Designing a minibinder for a bacterial GIY-YIG nuclease family protein

How can a small helical protein cover a patch of aromatic and aliphatic side chains while also accommodating the serines and charged groups around it? That is the problem posed by this site on the target, a bacterial GIY-YIG nuclease family protein. All structures and binding effects here are computed, and experiments might show otherwise.

Target sequence: MFFVYILKCADGSYYTGQTDNLERRVNEHRHGTYCAYTSQRRPIELVFSEAFESRHAALSAEQQIKGWSRAKKEALIEGDFDRISKLASRKKA

Starting binder: DKEEAKRQYEYLKREIKKIAESEEAKKLLKILEEEFENMDDPESMLDFLDTMEILFKIVLRRSQQ

A model of the two together, with the target as the first chain:
């Protein structure tokens, strides 16, 4: 099973990652190991996770979601697919 | 370009229709059709379709439980 996840950091920023072991990876972030970005912004909170059918699907989704605007990430966290879709259909700028 | 975006749109529409028994998939298909027809900027069209594909993968995964 392959997961894409979003952490909310103490500074309000979001971190997007991919893993095959969600519990272990989140614990690594909480302890400040293996990721300088989140280590410096603890405490962190797991605010979104979703399983994907393959490693390729999870990596592709992670790369795209990582580039999403804050508004789209927040809509994803809330499960508001209508809002994500409308944000994505609007002209950027 | 617009031709590539149209090809991606038709592909995604077909894939979503395969699982359109779920309410989530029906909503996604409706949004895809309504929003795509109002777009004319190729980069925005491709960004929208990439986003819709991610949402489709989530819906597909949930339907396989």
């Amino acid at each position: 099973m392959f997961f894409v996840y979003i952490l909310k950091c103490a500074d309000g920023s979001y971190y997007t990652g991919q893993t095959d072991n969600l519990e272990r990876r989140v614990n690594e972030h909480r302890h400040g190991t293996y990721c300088a970005y989140t280590s410096q912004r603890r405490p962190i909170e797991l605010v979104f996770s979703e399983a994907f059918e393959s490693r390729h699907a999870a990596l592709s989704a992670e790369q795209q979601i990582k580039g999403w605007s804050r508004a789209k990430k927040e809509a994803l966290i809330e499960g508001d697919f209508d809002r994500i879709s409308k944000l994505a259909s609007r002209k950027k700028a | 370009d617009k031709e590539e975006a149209k090809r991606q749109y038709e592909y995604l529409k077909r894939e979503i229709k395969k699982i359109a028994e779920s309410e989530e998939a029906k909503k996604l298909l409706k949004i895809l059709e309504e929003e795509f027809e109002n777009m004319d900027d190729p980069e925005s069209m491709l960004d929208f379709l990439d986003t819709m594909e991610i949402l489709f993968k989530i819906v597909l995964r949930r339907s396989q439980q």

Each variant is made from and compared with the working design, the best binder so far.

1. What does histidine in place of binder Gln64, which only grazes target Glu53, do? Prediction: The rank is essentially unchanged, and glutamine stays. Histidine finds no lasting contact, suggesting that this position near the end of the binder's third helix contributes little.

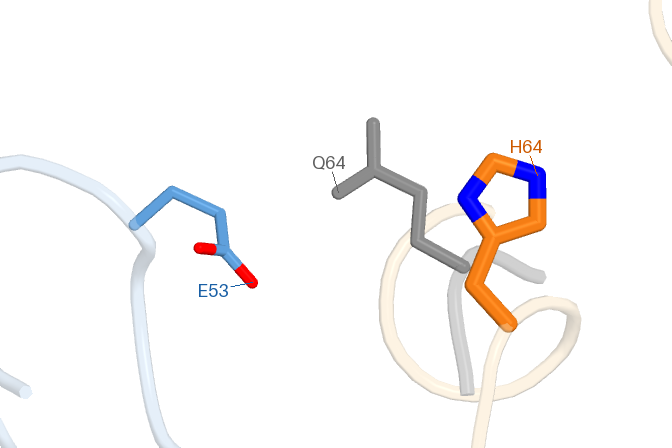
Histidine (orange) in place of binder Gln64 (gray), with target Glu53 (blue). Each close-up shows one of several predicted models, with close polar atoms joined by dashes; the discussion ignores those that don't recur across predictions.

2. Binder Ile58, in the third helix, rests against target Glu50, Phe52 and Phe81. How does leucine fare in its place? Prediction: It ranks lower. Leucine loses Phe52, and binder Arg62 gains contact with Phe81 but loses its salt bridge to Glu50. Since the two side chains are isomers, shape probably matters here.

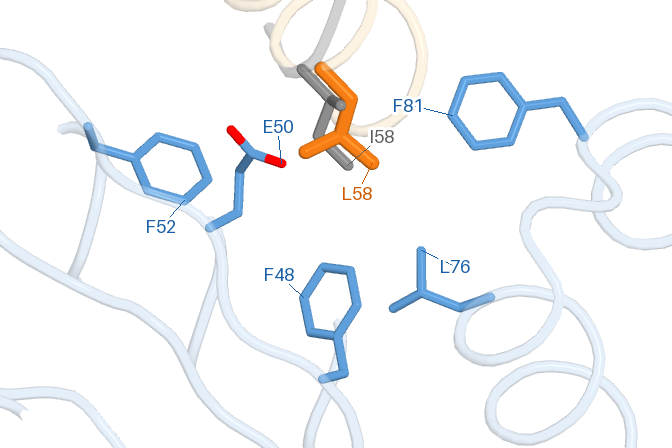
Leucine in place of binder Ile58, with target Glu50, Phe52 and Phe81.

3. What follows from arginine in place of binder Leu55, which lies against target Phe81 and Ile84? Prediction: The variant ranks far lower. No reliable bound arrangement emerges, plausibly because burying a charge against these nonpolar residues is costly.

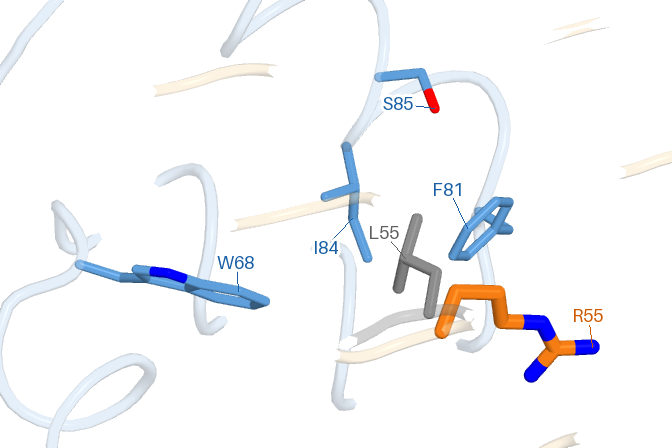
Arginine in place of binder Leu55, with target Trp68, Phe81, Ile84 and Ser85.

4. Binder Ile54 nestles among target Ala61, Gln64, Ile65 and Trp68. What happens with valine in its place? Prediction: The mutation is expected to boost binding and joins the working design. Valine touches the same residues, so the contacts do not explain the gain; perhaps the smaller side chain fits more easily.

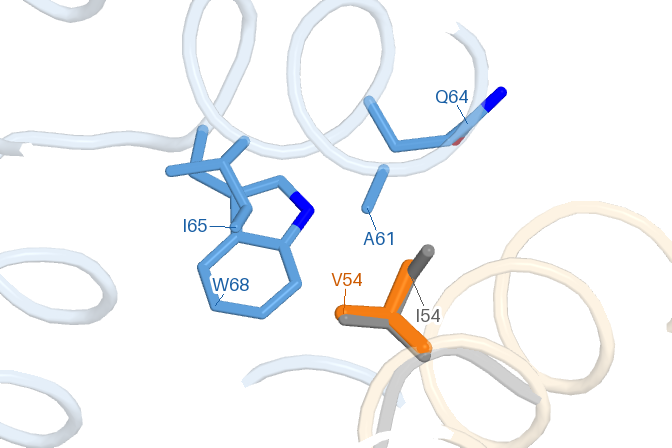
Valine in place of binder Ile54, with target Ala61, Gln64, Ile65 and Trp68.

5. What is the effect of glycine in place of binder Asp50, which leans on target Gln64? Prediction: The variant ranks about level, and aspartate is kept. Glycine hardly reaches Gln64, so that contact appears dispensable.

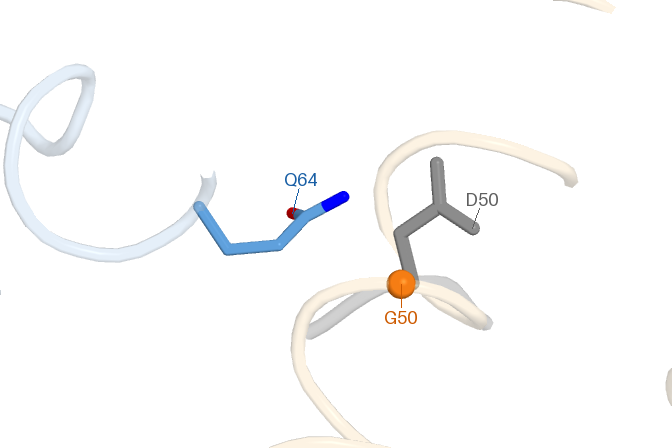
Glycine in place of binder Asp50, with target Gln64.

6. Binder Glu35, in the second helix, hydrogen-bonds to target Ser89, while binder Phe48, in the third, covers target Ala88 and Ser89. How does methionine in place of Glu35 fare alongside threonine in place of Phe48? Prediction: The pair ranks much lower. Methionine meets target Ser85, and threonine touches Ala88 and hydrogen-bonds to its backbone. Both positions lose Ser89, a possible cause, though neither mutation is isolated.

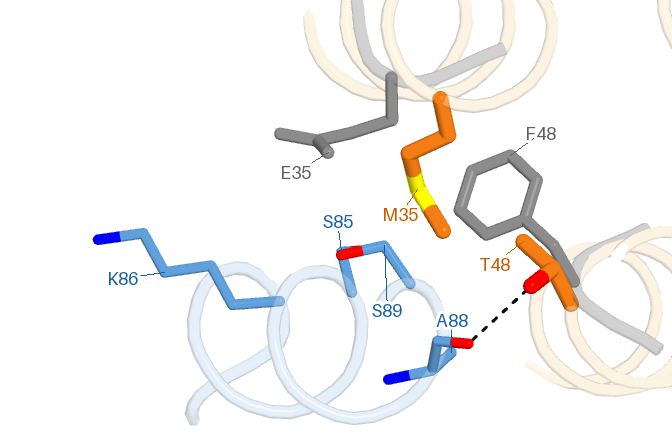
Methionine and threonine in place of binder Glu35 and Phe48, with target Ser85, Ala88 and Ser89.

7. Binder Ile31, in the second helix, touches target Asp82. What results from lysine in its place, plus glutamine in place of binder Phe48 over target Ala88 and Ser89? Prediction: Modelled binding diminishes sharply. Lysine forms a salt bridge with Asp82, but glutamine merely brushes target Ser85, and binder Thr51 loses Ala88. The new charge pair may be too little to offset the lost nonpolar packing.

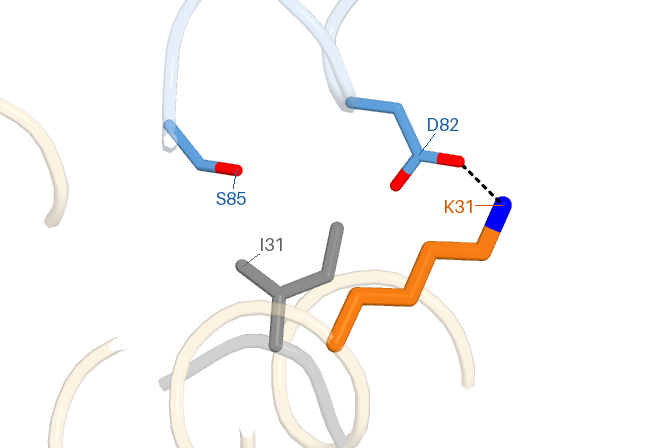
Lysine in place of binder Ile31, with target Asp82 and Ser85.

8. How does asparagine do in place of binder Ile58, the neighbour of target Glu50, Phe52 and Phe81? Prediction: It ranks far lower, and the binder cannot be placed with confidence. A small polar amide is probably a poor partner for these aromatic rings.

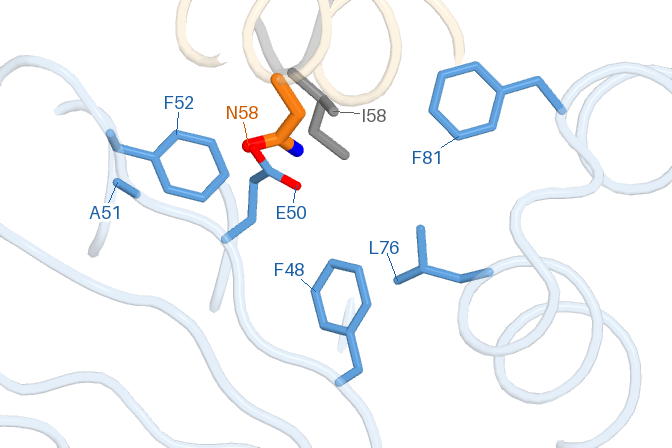
Asparagine in place of binder Ile58, overlaid on the working design's pose, with target Glu50, Phe52 and Phe81.

9. What about leucine alone in place of binder Phe48, which covers target Ala88 and Ser89? Prediction: This mutation is predicted to diminish binding. Leucine touches target Ser85 instead, while binder Glu35 loses its packing against Ser89 and binder Ile58 loses target Phe81. Nonpolar character seems insufficient; a broad ring may lie better over these small residues.

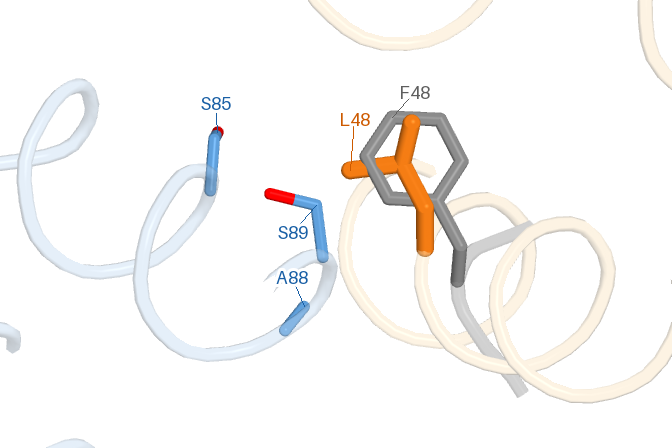
Leucine in place of binder Phe48, with target Ser85, Ala88 and Ser89.

10. Binder Ser44 skims target Lys91, and binder Leu55 contacts target Phe81 and Ile84. What comes of tryptophan in place of Ser44 with tyrosine in place of Leu55? Prediction: The variant ranks much lower. Tryptophan lies along target Arg90 and Lys91, hydrogen-bonding to the Arg90 backbone, but tyrosine loses Ile84 and binder Val59 loses Phe81. A poor fit for the bulkier, more polar tyrosine is plausible, though either mutation could be responsible.

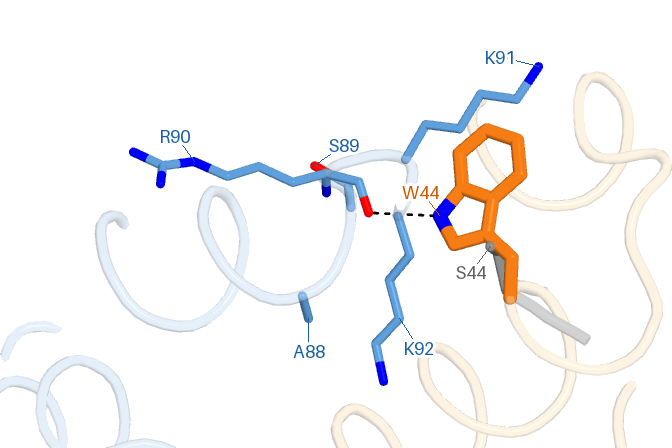
Tryptophan in place of binder Ser44, with target Arg90, Lys91 and Lys92.

11. Binder Glu35 and Phe48 both touch target Ser89, and the ring also reaches Ala88. Where does aspartate in place of Glu35, with leucine in place of Phe48, rank? Prediction: Lower than the working design. Aspartate hydrogen-bonds to target Ser85 and pairs with target Lys86, while leucine meets Ser85 and Ala88. Leucine alone causes a similar drop, so it is the likelier cause.

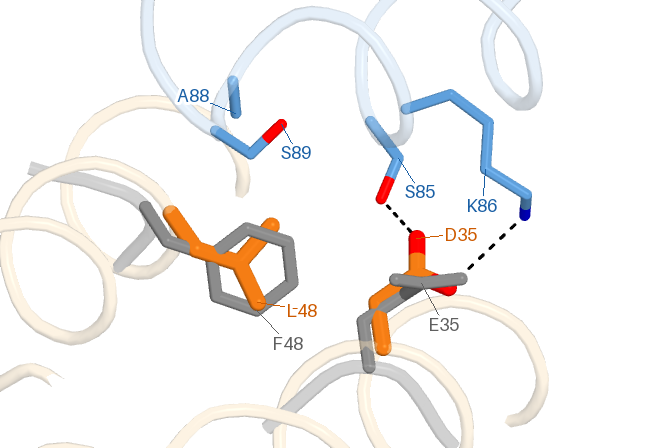
Aspartate and leucine in place of binder Glu35 and Phe48, with target Ser85, Lys86, Ala88 and Ser89.

12. Binder Arg62 forms a salt bridge with Glu50 on a target strand. What does glutamate in its place do? Prediction: Binding is expected to diminish. Two negative charges now sit close together, presumably turning attraction into repulsion.

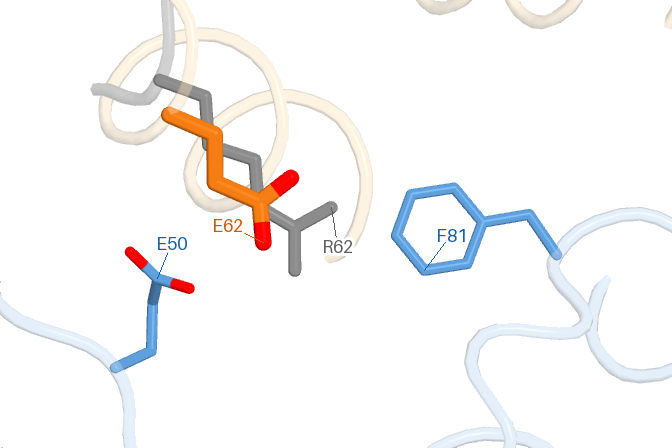
Glutamate in place of binder Arg62, with target Glu50 and Phe81.

13. What happens with serine in place of binder Asp47, which has no stable target contact in the working design, and asparagine in place of binder Arg62, the partner of target Glu50? Prediction: Together they rank far lower. Serine likewise holds no contact, and asparagine scarcely reaches Glu50. The lost salt bridge probably contributes, but the contacts do not explain why this fares worse than charge reversal.

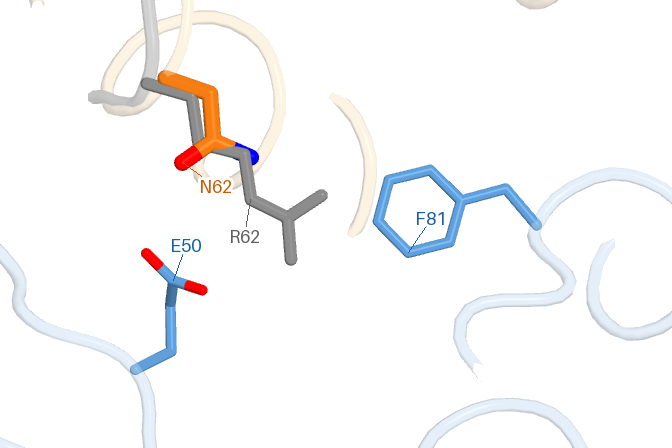
Asparagine in place of binder Arg62, with target Glu50 and Phe81.

14. How does the binder respond to alanine in place of Ser44, at the fringe of target Lys91, and methionine in place of Phe48, over target Ala88 and Ser89? Prediction: Computed binding diminishes greatly. Alanine has no persistent partner, and methionine shifts to target Ser85. The missing ring is again the suspect, although alanine's share is unknown.

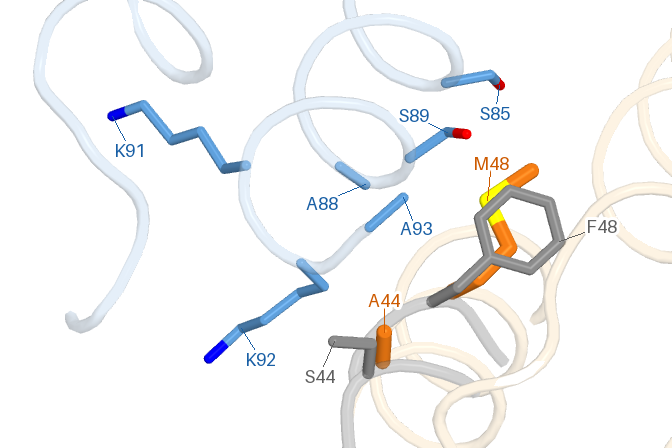
Alanine and methionine in place of binder Ser44 and Phe48, with target Ser85, Ala88, Ser89 and Lys91.

15. Binder Arg61, late in the third helix, touches target Met1 and Ala51. What does valine in its place do? Prediction: It ranks far higher and enters the working design. Valine gives up Met1, keeps Ala51 and adds target Phe52 and Glu53. A compact nonpolar group probably sits better than a long charged one where this target strand runs into a loop.

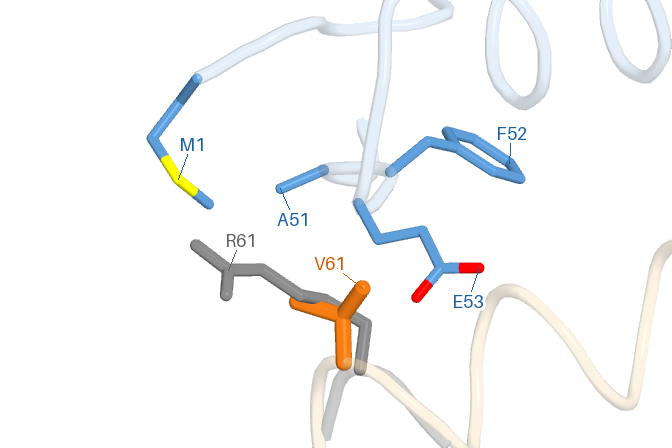
Valine in place of binder Arg61, with target Met1, Ala51, Phe52 and Glu53.

16. Binder Thr51 contacts target Trp68 and Ala88 and hydrogen-bonds to target Lys72. How does tryptophan fare in its place? Prediction: The variant ranks much lower. The ring also reaches target Ile84 and Leu87, but the hydrogen bond is gone, and target Ser89 loses its hydrogen bond to binder Glu35 and its contact with binder Met39. The added bulk may push neighbouring contacts out of position.

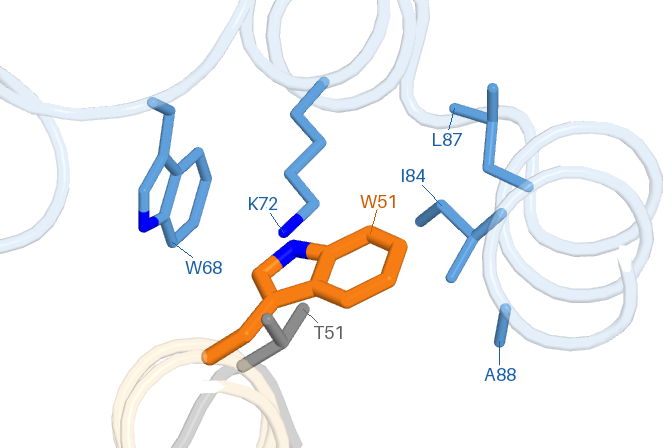
Tryptophan in place of binder Thr51, with target Trp68, Lys72, Ile84, Leu87 and Ala88.

17. Binder Ile31 rests on target Asp82, and binder Glu35 hydrogen-bonds to target Ser89. What follows from leucine in place of Ile31 and aspartate in place of Glu35? Prediction: The pair is predicted to boost binding, and both mutations are kept. Leucine spans target Phe81, Asp82 and Ser85, while aspartate trades Ser89 for a hydrogen bond to Ser85 and a salt bridge with target Lys86. Wider packing, the charge pair or both may account for the gain.

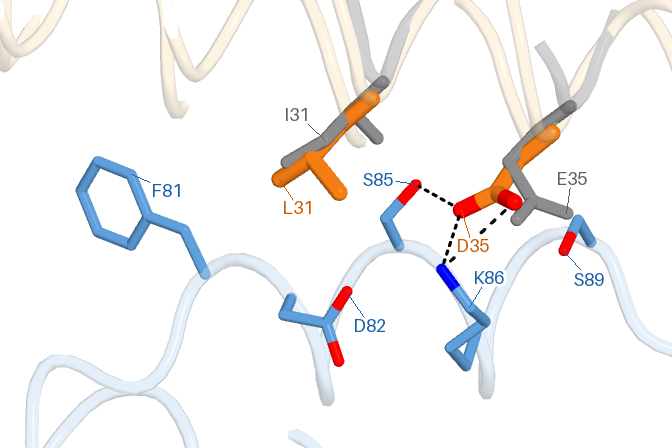
Leucine and aspartate in place of binder Ile31 and Glu35, with target Phe81, Asp82, Ser85 and Lys86.

The best design carries leucine in place of Ile31, aspartate in place of Glu35, and valine in place of both Ile54 and Arg61. It ranks far higher than the start, and its interface is predicted with confidence.

Final binder: DKEEAKRQYEYLKREIKKIAESEEAKKLLKLLEEDFENMDDPESMLDFLDTMEVLFKIVLVRSQQ

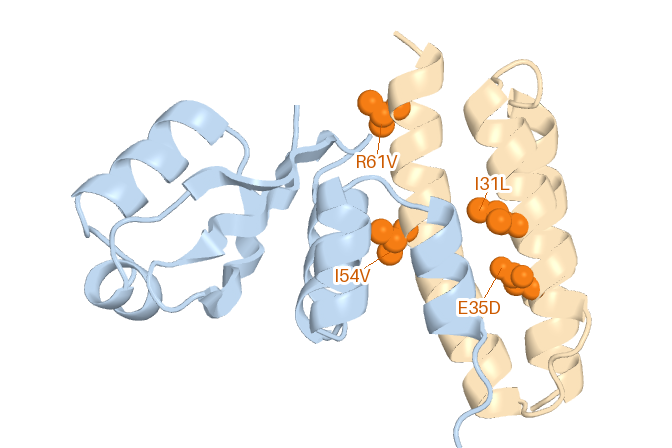
The final complex, with the target pale blue, the binder pale orange and the mutated side chains as orange spheres.

The predictions favor a binder whose third helix presents closely fitted nonpolar side chains: Val54 against target Ile65 and Trp68, Leu55 against target Phe81 and Ile84, and Ile58 and Val61 around target Phe52. Valine is preferred to isoleucine at position 54 and, by a wide margin, to arginine at 61. Binder Phe48 appears to need its ring over target Ala88 and Ser89, since every variant lacking it ranks lower.

Around this core, the predictions favor matched polar partners, with binder Thr51 hydrogen-bonded to target Lys72 and binder Arg62 paired with target Glu50. On the second helix, they favor Leu31 and Asp35 together, facing the target helix from Phe81 to Lys86. Binder positions 50 and 64 tolerate the mutations tried. The changes to avoid are charged or polar groups at 55 and 58, even leucine at 58, a bulky ring at 51, and loss of the positive charge at 62.